# Nanobody mutations against a DUF6950 domain-containing protein

The target is a DUF6950 domain-containing protein from Hyphomicrobiales.

Target sequence: MLTRLPNWRRRYEAAIDEIKSRPFTWYDHDCGRGLAVRLVLALTGVDLGAHYPDRYDDALGAARVLRAYGFPNLGELVATLLPVIHPSRAEIGDIAAIVVDSPVGHALGVVNGERIFVLTETGIGTVDLLDAAMCFKVG

Starting nanobody binder, numbered sequentially along the chain: QLQLVESGGGLVQAGGSLRLSCTASGSADTMGWFRQGPGKEREFVAVIRVDDGSTYYVDSVKGRFTISRDNAKNTLYLQMNSLKSEDTAVYYCAAFAILSRAPYIYWGKGTRVTVSS

Predicted structure:
């Protein structure tokens, strides 16, 4: 059961700024580890990626690792870690899964009002909150 | 160490039903079912949150499978209806707990389900 730290709003803003300052890299700074794991760590102190150490350097590699962990799509992995909620109930700092045409099936983002921040190979972008397939409660 | 013991597997005809059980020796934040079909990797089926009972299912089982939990008995269930031959697999109970700021996964030994056509 996750609990947000008392100053989580400041931590959220600082984490977003840090994430924007780094170029996308598979594994080290992608939508999973670079955005979702980093944001949850900033808000709660919990490292959701601690026991998912297998590396990858492209989308197909990411999919192979995901399948080896037992998941057909990225959102299912997150559903074992965080409570699933409908996007209409998501609040700033919650995680979202967006359906994408990729071998991992979903991209992860972080909810910021009516928008979701996503981390892509060209940097941070946004999508509408109600376009998310599912959201995950952080704290 | 959290221990998980599954039961309820067996042989069943397509269209039939089967109920799996999993008794846990301790507490977890989330419990779930995975399955491994012949020649396939283990795959996610469903999870339930221990604290509020919220659930999530993989699309292929939605409307056919129901995950539930009896808090008093610390027992997880999977009600499988309208079974198909592609549901043939070893079904594993799993428990997920956040300990010392990291997630941990505990696995049962599995129970075999065979769906005959």
């Amino acid at each position: 059961m996750l609990t947000r730290l008392p100053n989580w709003r400041r931590r959220y803003e600082a984490a977003i700024d840090e994430i924007k300052s780094r170029p996308f890299t598979w594994y080290d700074h992608d939508c999973g580890r670079g955005l979702a794991v980093r944001l949850v760590l900033a808000l709660t102190g919990v490292d959701l990626g601690a026991h998912y150490p297998d590396r990858y350097d492209d989308a197909l590699g990411a999919a192979r690792v995901l399948r080896a962990y037992g998941f057909p799509n990225l959102g299912e992995l997150v559903a074992t870690l965080l409570p699933v909620i409908h996007p209409s109930r998501a609040e700033i700092g919650d995680i979202a899964a967006i359906v994408v045409d990729s071998p991992v099936g979903h991209a992860l983002g972080v909810v910021n009002g009516e928008r979701i921040f996503v981390l892509t190979e060209t940097g941070i972008g946004t999508v509408d909150l109600l376009d998310a397939a599912m959201c995950f409660k952080v704290g | 160490q959290l221990q998980l013991v599954e039961s309820g597997g067996g042989l069943v005809q397509a269209g039939g039903s089967l109920r799996l059980s999993c008794t846990a020796s301790g507490s977890a934040d989330t419990m779930g079912w995975f399955r491994q079909g012949p020649g396939k990797e283990r795959e996610f089926v469903a999870v339930i949150r221990v604290d509020d009972g919220s659930t999530y299912y993989v699309d292929s089982v939605k409307g056919r499978f129901t995950i539930s939990r009896d808090n008093a008995k610390n027992t997880l269930y999977l009600q499988m209806n309208s079974l198909k031959s592609e549901d043939t697999a070893v079904y594993y109970c799993a428990a997920f707990a956040i300990l010392s700021r990291a997630p941990y996964i505990y696995w049962g030994k599995g129970t075999r389900v065979t769906v005959s056509s």

All structures and effects on binding are computed rather than measured, and reflect how a structure prediction model judges the interface.

## Phe96 to Gly and Pro103 to Leu

Mutating binder Phe96 to Gly and Pro103 to Leu puts the candidate far behind the starting design in the prediction. Originally, Phe96 rests on target Thr80, while Pro103 meets target Leu48, His51 and Leu81. The candidate has no reliable modelled placement, and this pairing cannot separate the effects of the mutations. The starting design remains the running best.

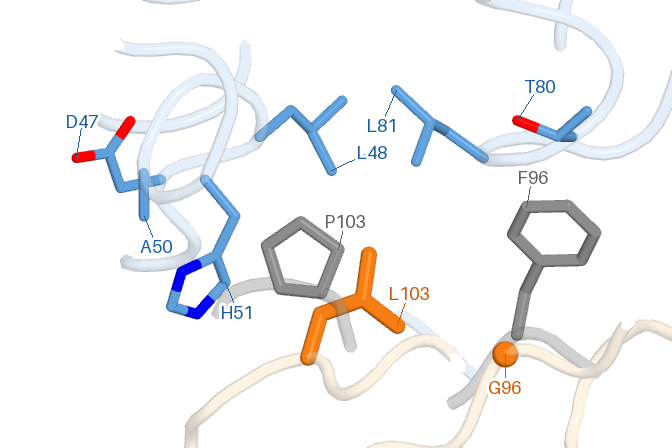
Phe96 to Gly and Pro103 to Leu are overlaid on the earlier pose, with old side chains gray, new ones orange and target residues, including Leu48, His51, Thr80 and Leu81, blue. Throughout, dashed lines are the polar contacts of just the one model drawn; some don't hold up in repeat predictions, and the text doesn't count them.

## Asp29 to Tyr

With Asp29 mutated to Tyr, the binder is predicted to bind worse. A hydrogen bond to the backbone of target Met1 gives way to packing against target Leu81, and binder Val47 loses touch with target Ala79. The new contact apparently does not repay these losses here.

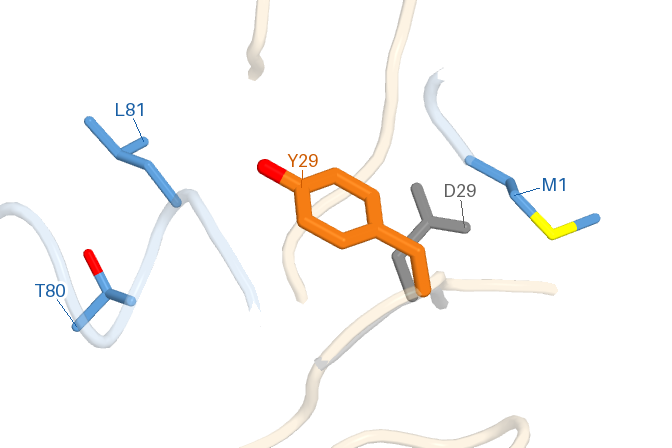
Asp29 to Tyr is shown with target Met1, Thr80 and Leu81.

## Arg49 to Tyr

Replacing binder Arg49 with Tyr is predicted to be severely damaging. Arginine lies against target Pro83, whereas the tyrosine candidate cannot be placed with confidence. A rigid ring may fit poorly where a flexible, charged chain sits.

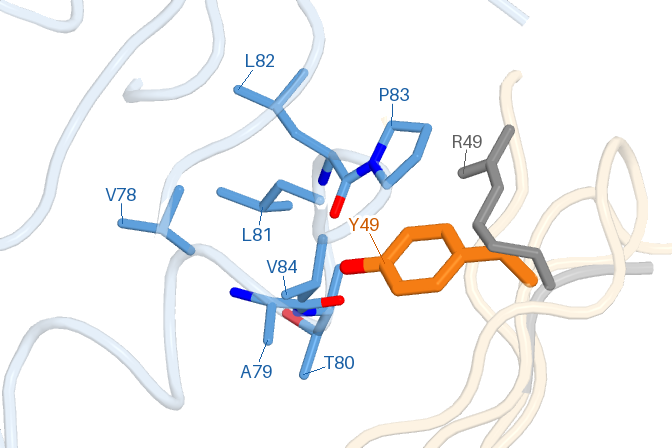
Arg49 to Tyr is overlaid on the earlier pose beside target Val78 through Val84.

## Arg49 to Gln

Predicted binding is much weaker when binder Arg49 becomes Gln. No dependable pose shows whether the contact with target Pro83 survives. Glutamine is shorter and neutral, so arginine's reach or charge may matter in this design.

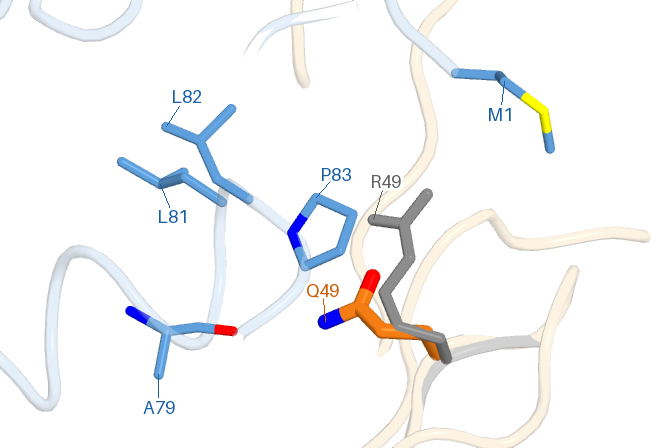
Arg49 to Gln is overlaid on the earlier pose near target Ala79, Leu82 and Pro83.

## Arg49 to Lys and Asp51 to Thr

The candidate combining Arg49 to Lys with Asp51 to Thr comes out far behind in the prediction. The original residues touch target Pro83 and Met1, respectively, but the positions of their replacements are uncertain. Keeping a positive charge is not enough in this pair, although either mutation could be responsible.

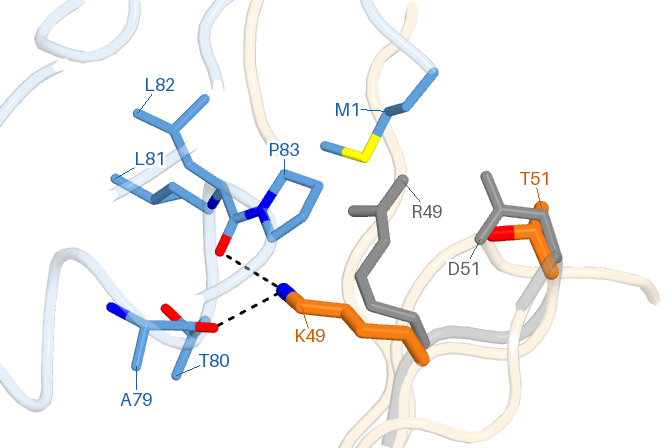
Arg49 to Lys and Asp51 to Thr appear with target Met1 and Ala79 through Pro83.

## Phe96 to Thr

Mutating binder Phe96 to Thr weakens predicted binding. The phenyl ring lies against target Thr80, and without it the model finds no convincing arrangement. Small, polar threonine probably supplies too little nonpolar surface.

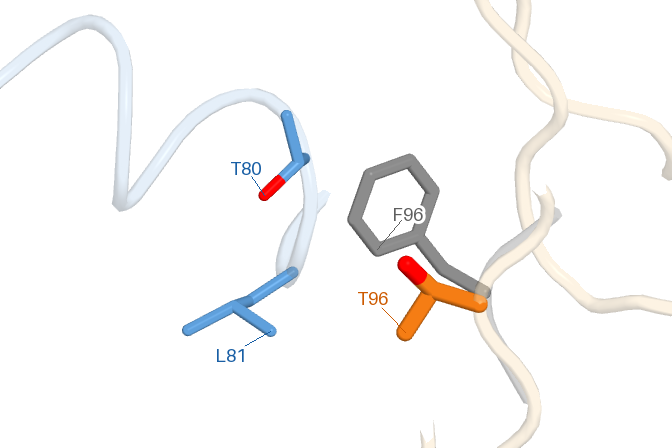
Phe96 to Thr is shown with target Thr80 and Leu81.

## Tyr104 to Trp

The candidate with Tyr104 mutated to Trp is predicted to bind worse. Tyrosine contacts target His51, while tryptophan's contacts cannot be assigned reliably. Its larger ring system may be harder to accommodate. The starting design is still the running best.

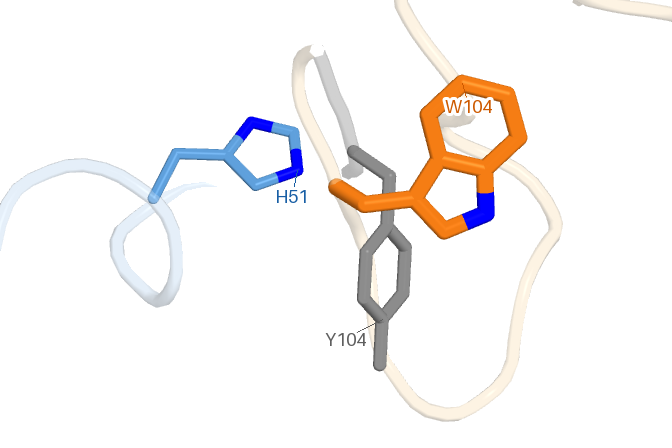
Tyr104 to Trp is shown beside target His51.

## Pro103 to Leu

On its own, binder Pro103 to Leu comes out ahead in the prediction and becomes the running best. Proline touches target Leu48, His51 and Leu81, and its backbone hydrogen-bonds to that histidine. Leucine keeps only the contact with target Leu48.

Elsewhere, binder Phe96 gains target Leu81 and binder Ile105 gains target His51, while binder Phe44, Val47 and Arg101 lose packing against target Glu76, Ala79 and Gly45, respectively. Removing proline's backbone constraint may let the loop settle more favorably while keeping a hydrophobic contact. The result also points to glycine as the liability in the earlier pairing.

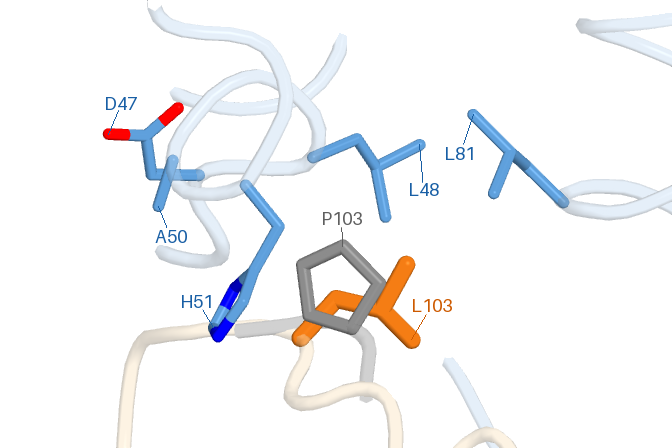
Pro103 to Leu is shown with target Asp47, Leu48, Ala50, His51 and Leu81.

## Arg49 to Gln in the Leu103 background

Added to the new running best, Arg49 to Gln is again predicted to be strongly damaging. Glutamine preserves the contact with target Pro83, and binder Leu103 picks up target His51. Binder Arg101, however, loses its backbone-to-backbone hydrogen bond with target Asp47 and gains a bond to the backbone of target Thr44. The cost may lie in this rearrangement, though the contacts do not settle the cause.

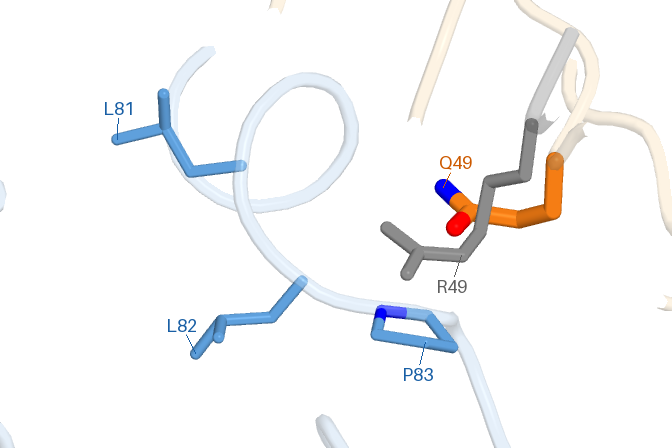
Arg49 to Gln is shown with target Leu81, Leu82 and Pro83.

## Thr30 to Ile and Ile105 to Asp

Together, binder Thr30 to Ile and Ile105 to Asp give weaker predicted binding. Thr30 only grazes target Thr80, whereas Ile30 rests on target Leu81, and Asp105 replaces packing against target His51 with a hydrogen bond. Meanwhile, binder Asp29 loses its bond to target Met1, and binder Phe96 loses target Leu81. These losses may outweigh the gains, but neither mutation can be singled out.

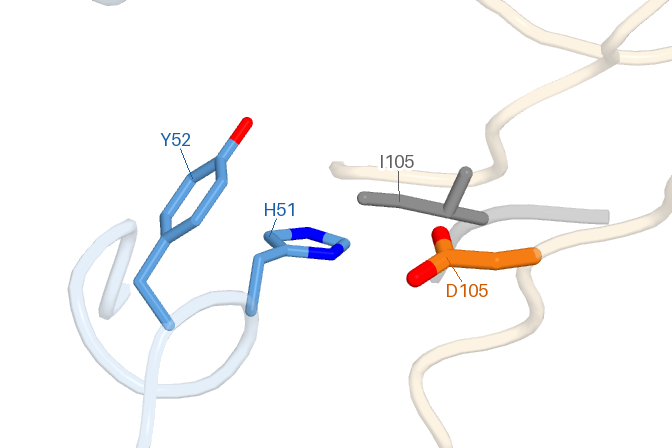
Ile105 to Asp is shown with target His51 and Tyr52.

## Tyr104 to Pro and Ile105 to Leu

The candidate carrying Tyr104 to Pro and Ile105 to Leu is predicted to bind much worse. In the running best, Tyr104 has no consistent partner and Ile105 meets target His51. The candidate's pose is unresolved. Proline could distort the loop, or leucine's different branching could spoil the fit.

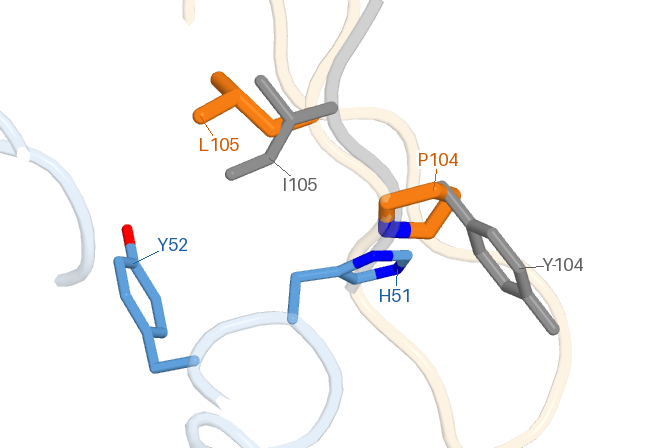
Tyr104 to Pro and Ile105 to Leu appear with target His51 and Tyr52.

## Asp51 to Glu

Binder Asp51 to Glu is predicted to be tolerated, leaving the outcome about level. The longer side chain turns a glancing contact with target Met1 into packing, and binder Arg101 regains target Gly45. These additions bring no evident advantage, and the mutation is not carried forward.

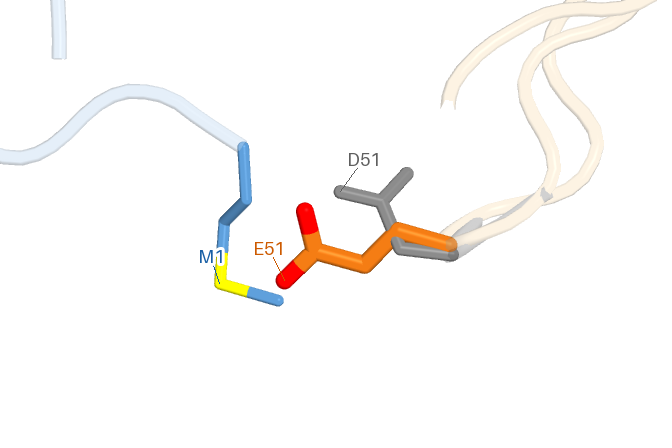
Asp51 to Glu is shown beside target Met1.

## Ile105 to Tyr

Changing binder Ile105 to Tyr leaves the candidate far behind in the prediction. Isoleucine sits against target His51, but with tyrosine the model cannot position the binder reliably. The site may lack room for a long aromatic side chain.

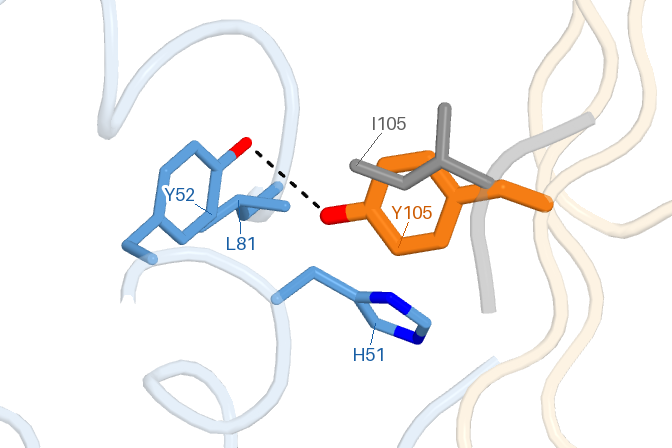
Ile105 to Tyr is shown with target His51, Tyr52 and Leu81.

## Asp29 to Tyr in the Leu103 background

Binder Asp29 to Tyr is now predicted to be advantageous and joins Leu103 in the running best. The residue exchanges a hydrogen bond to the backbone of target Met1 for one to the backbone of target Leu81. In the Pro103 background, the same tyrosine only packs against that leucine and weakens predicted binding. Leu103 may therefore adjust the interface so that tyrosine can satisfy its polar hydroxyl group.

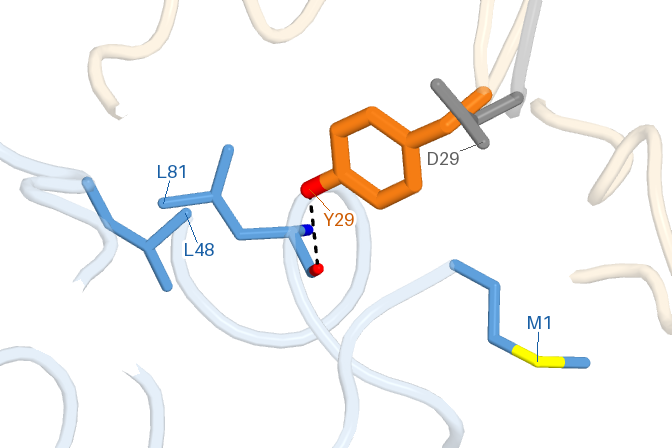
Asp29 to Tyr is shown with target Met1, Leu48 and Leu81.

## Ile98 to Asp

With binder Ile98 mutated to Asp, predicted binding is far weaker. Isoleucine makes a hydrophobic contact with target Val46, and the aspartate candidate has no trustworthy pose. Pressing a charge against this nonpolar patch is probably costly.

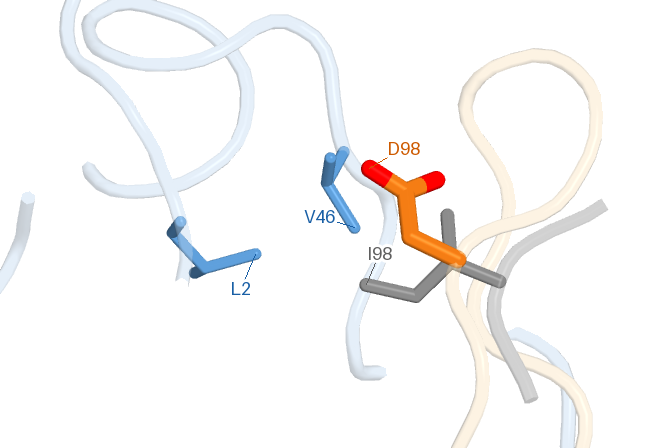
Ile98 to Asp is shown with target Leu2 and Val46.

## Phe96 to Gly

Binder Phe96 to Gly alone is predicted to be highly damaging. The ring covers target Thr80 and Leu81; without it the binder shifts, and glycine merely brushes target Thr122. Binder Arg49 also loses its hydrogen bonds to the backbones of target Thr80 and Leu82. Together with the threonine result, this suggests that the ring anchors the pose.

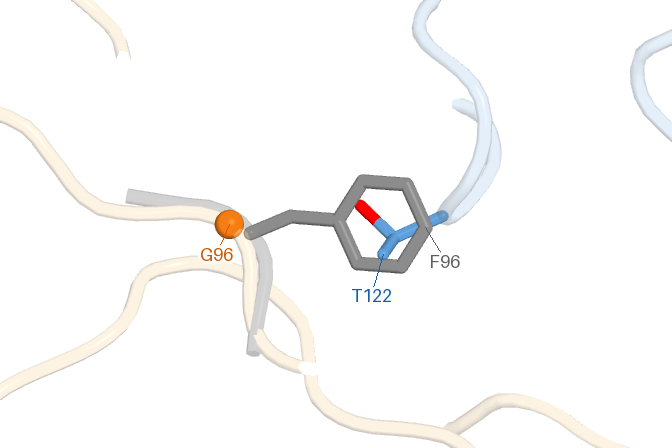
Phe96 to Gly is shown near target Thr122, with the old binder overlaid on the new pose.

## Thr30 to Ser and Ile105 to Val

The candidate with Thr30 to Ser and Ile105 to Val comes out roughly even in the prediction. Ser30 hydrogen-bonds to the backbone of target Thr80, a residue that Thr30 scarcely reaches. Val105 keeps isoleucine's contact with target His51 but loses target Tyr52. The mutations may each be neutral or may offset one another, and neither is retained.

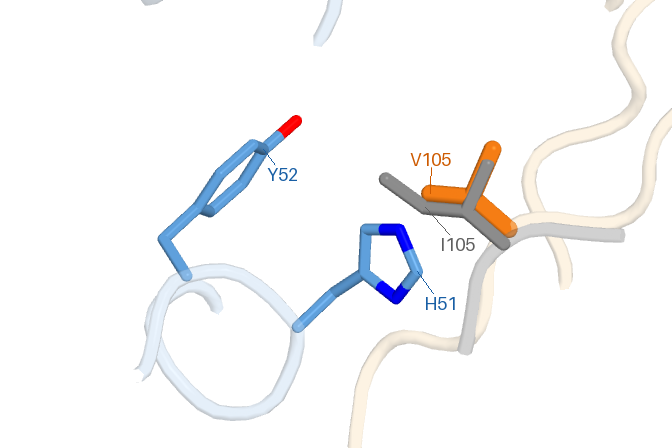
Ile105 to Val is shown with target His51 and Tyr52.

## Arg49 to Gln and Tyr104 to Asp

Combining binder Arg49 to Gln with Tyr104 to Asp gives stronger predicted binding, and both enter the running best. Gln49 stays against target Pro83 but gives up arginine's packing against target Leu82 and its hydrogen bonds to the backbones of target Ala79, Thr80 and Leu82. Asp104 hydrogen-bonds to target His51, which tyrosine only skims. Binder Thr30 gains a bond to the backbone of target Thr80, and binder Arg101 and Leu103 gain packing against target Gly45 and Leu81, respectively.

A carboxylate is a good partner for histidine, and Gln49 alone is predicted to be damaging in earlier designs, so Asp104 is a plausible contributor. However, neither mutation is tested alone with Tyr29 present, so the gain can be assigned only to the pair.

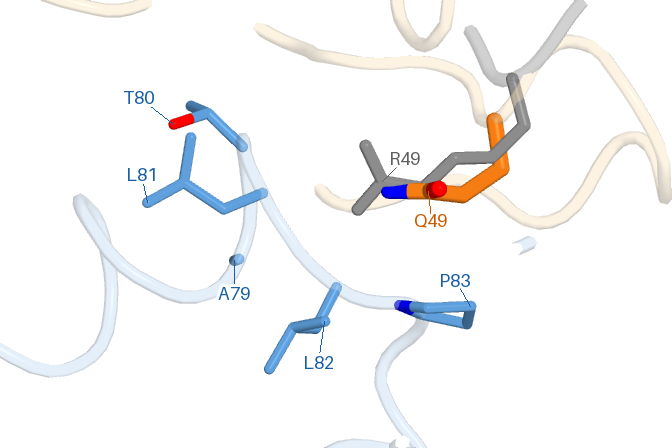
Arg49 to Gln is shown with target Ala79 through Pro83.

## The resulting design

The overall best carries Asp29 to Tyr, Arg49 to Gln, Pro103 to Leu and Tyr104 to Asp. It is predicted to bind far better than the starting design, and its interface is modelled with confidence.

Final sequence: QLQLVESGGGLVQAGGSLRLSCTASGSAYTMGWFRQGPGKEREFVAVIQVDDGSTYYVDSVKGRFTISRDNAKNTLYLQMNSLKSEDTAVYYCAAFAILSRALDIYWGKGTRVTVSS

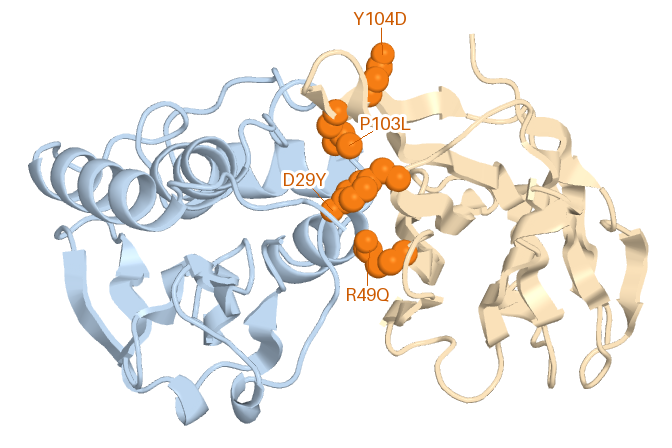
The whole complex shows the target in pale blue and the binder in pale orange, with side chains that differ from the start as orange spheres.

## What the predictions favor against this target

The predictions favor a hydrophobic core of binder residues: Phe96 on target Thr80 and Leu81, Ile98 on target Val46, and Leu103 on target Leu48 and Leu81. At binder position 105, compact, branched isoleucine suits target His51 and Tyr52, and valine is tolerated alongside Ser30. Binder Phe34 and Phe44 cover target Phe71, and binder Tyr56 meets target Glu76, Ala79, Val84 and Met134, although no mutation tests these aromatics.

Around this core, the favored design hydrogen-bonds mainly to the target backbone: binder Tyr29 to target Leu81, binder Thr30 to target Thr80, binder Asp51 to target Met1, and the main chain of binder Arg101 and Leu103 to target Asp47. Some binder preferences depend on context. Tyr29 is favored only with Leu103 present, and Gln49 only in the design that also has Tyr29 and places Asp104 against target His51.

The predictions argue against shrinking binder Phe96, putting aspartate at 98, or introducing tyrosine at 49 or 105 or tryptophan at 104. They also favor retesting a rejected mutation once the surrounding interface has changed.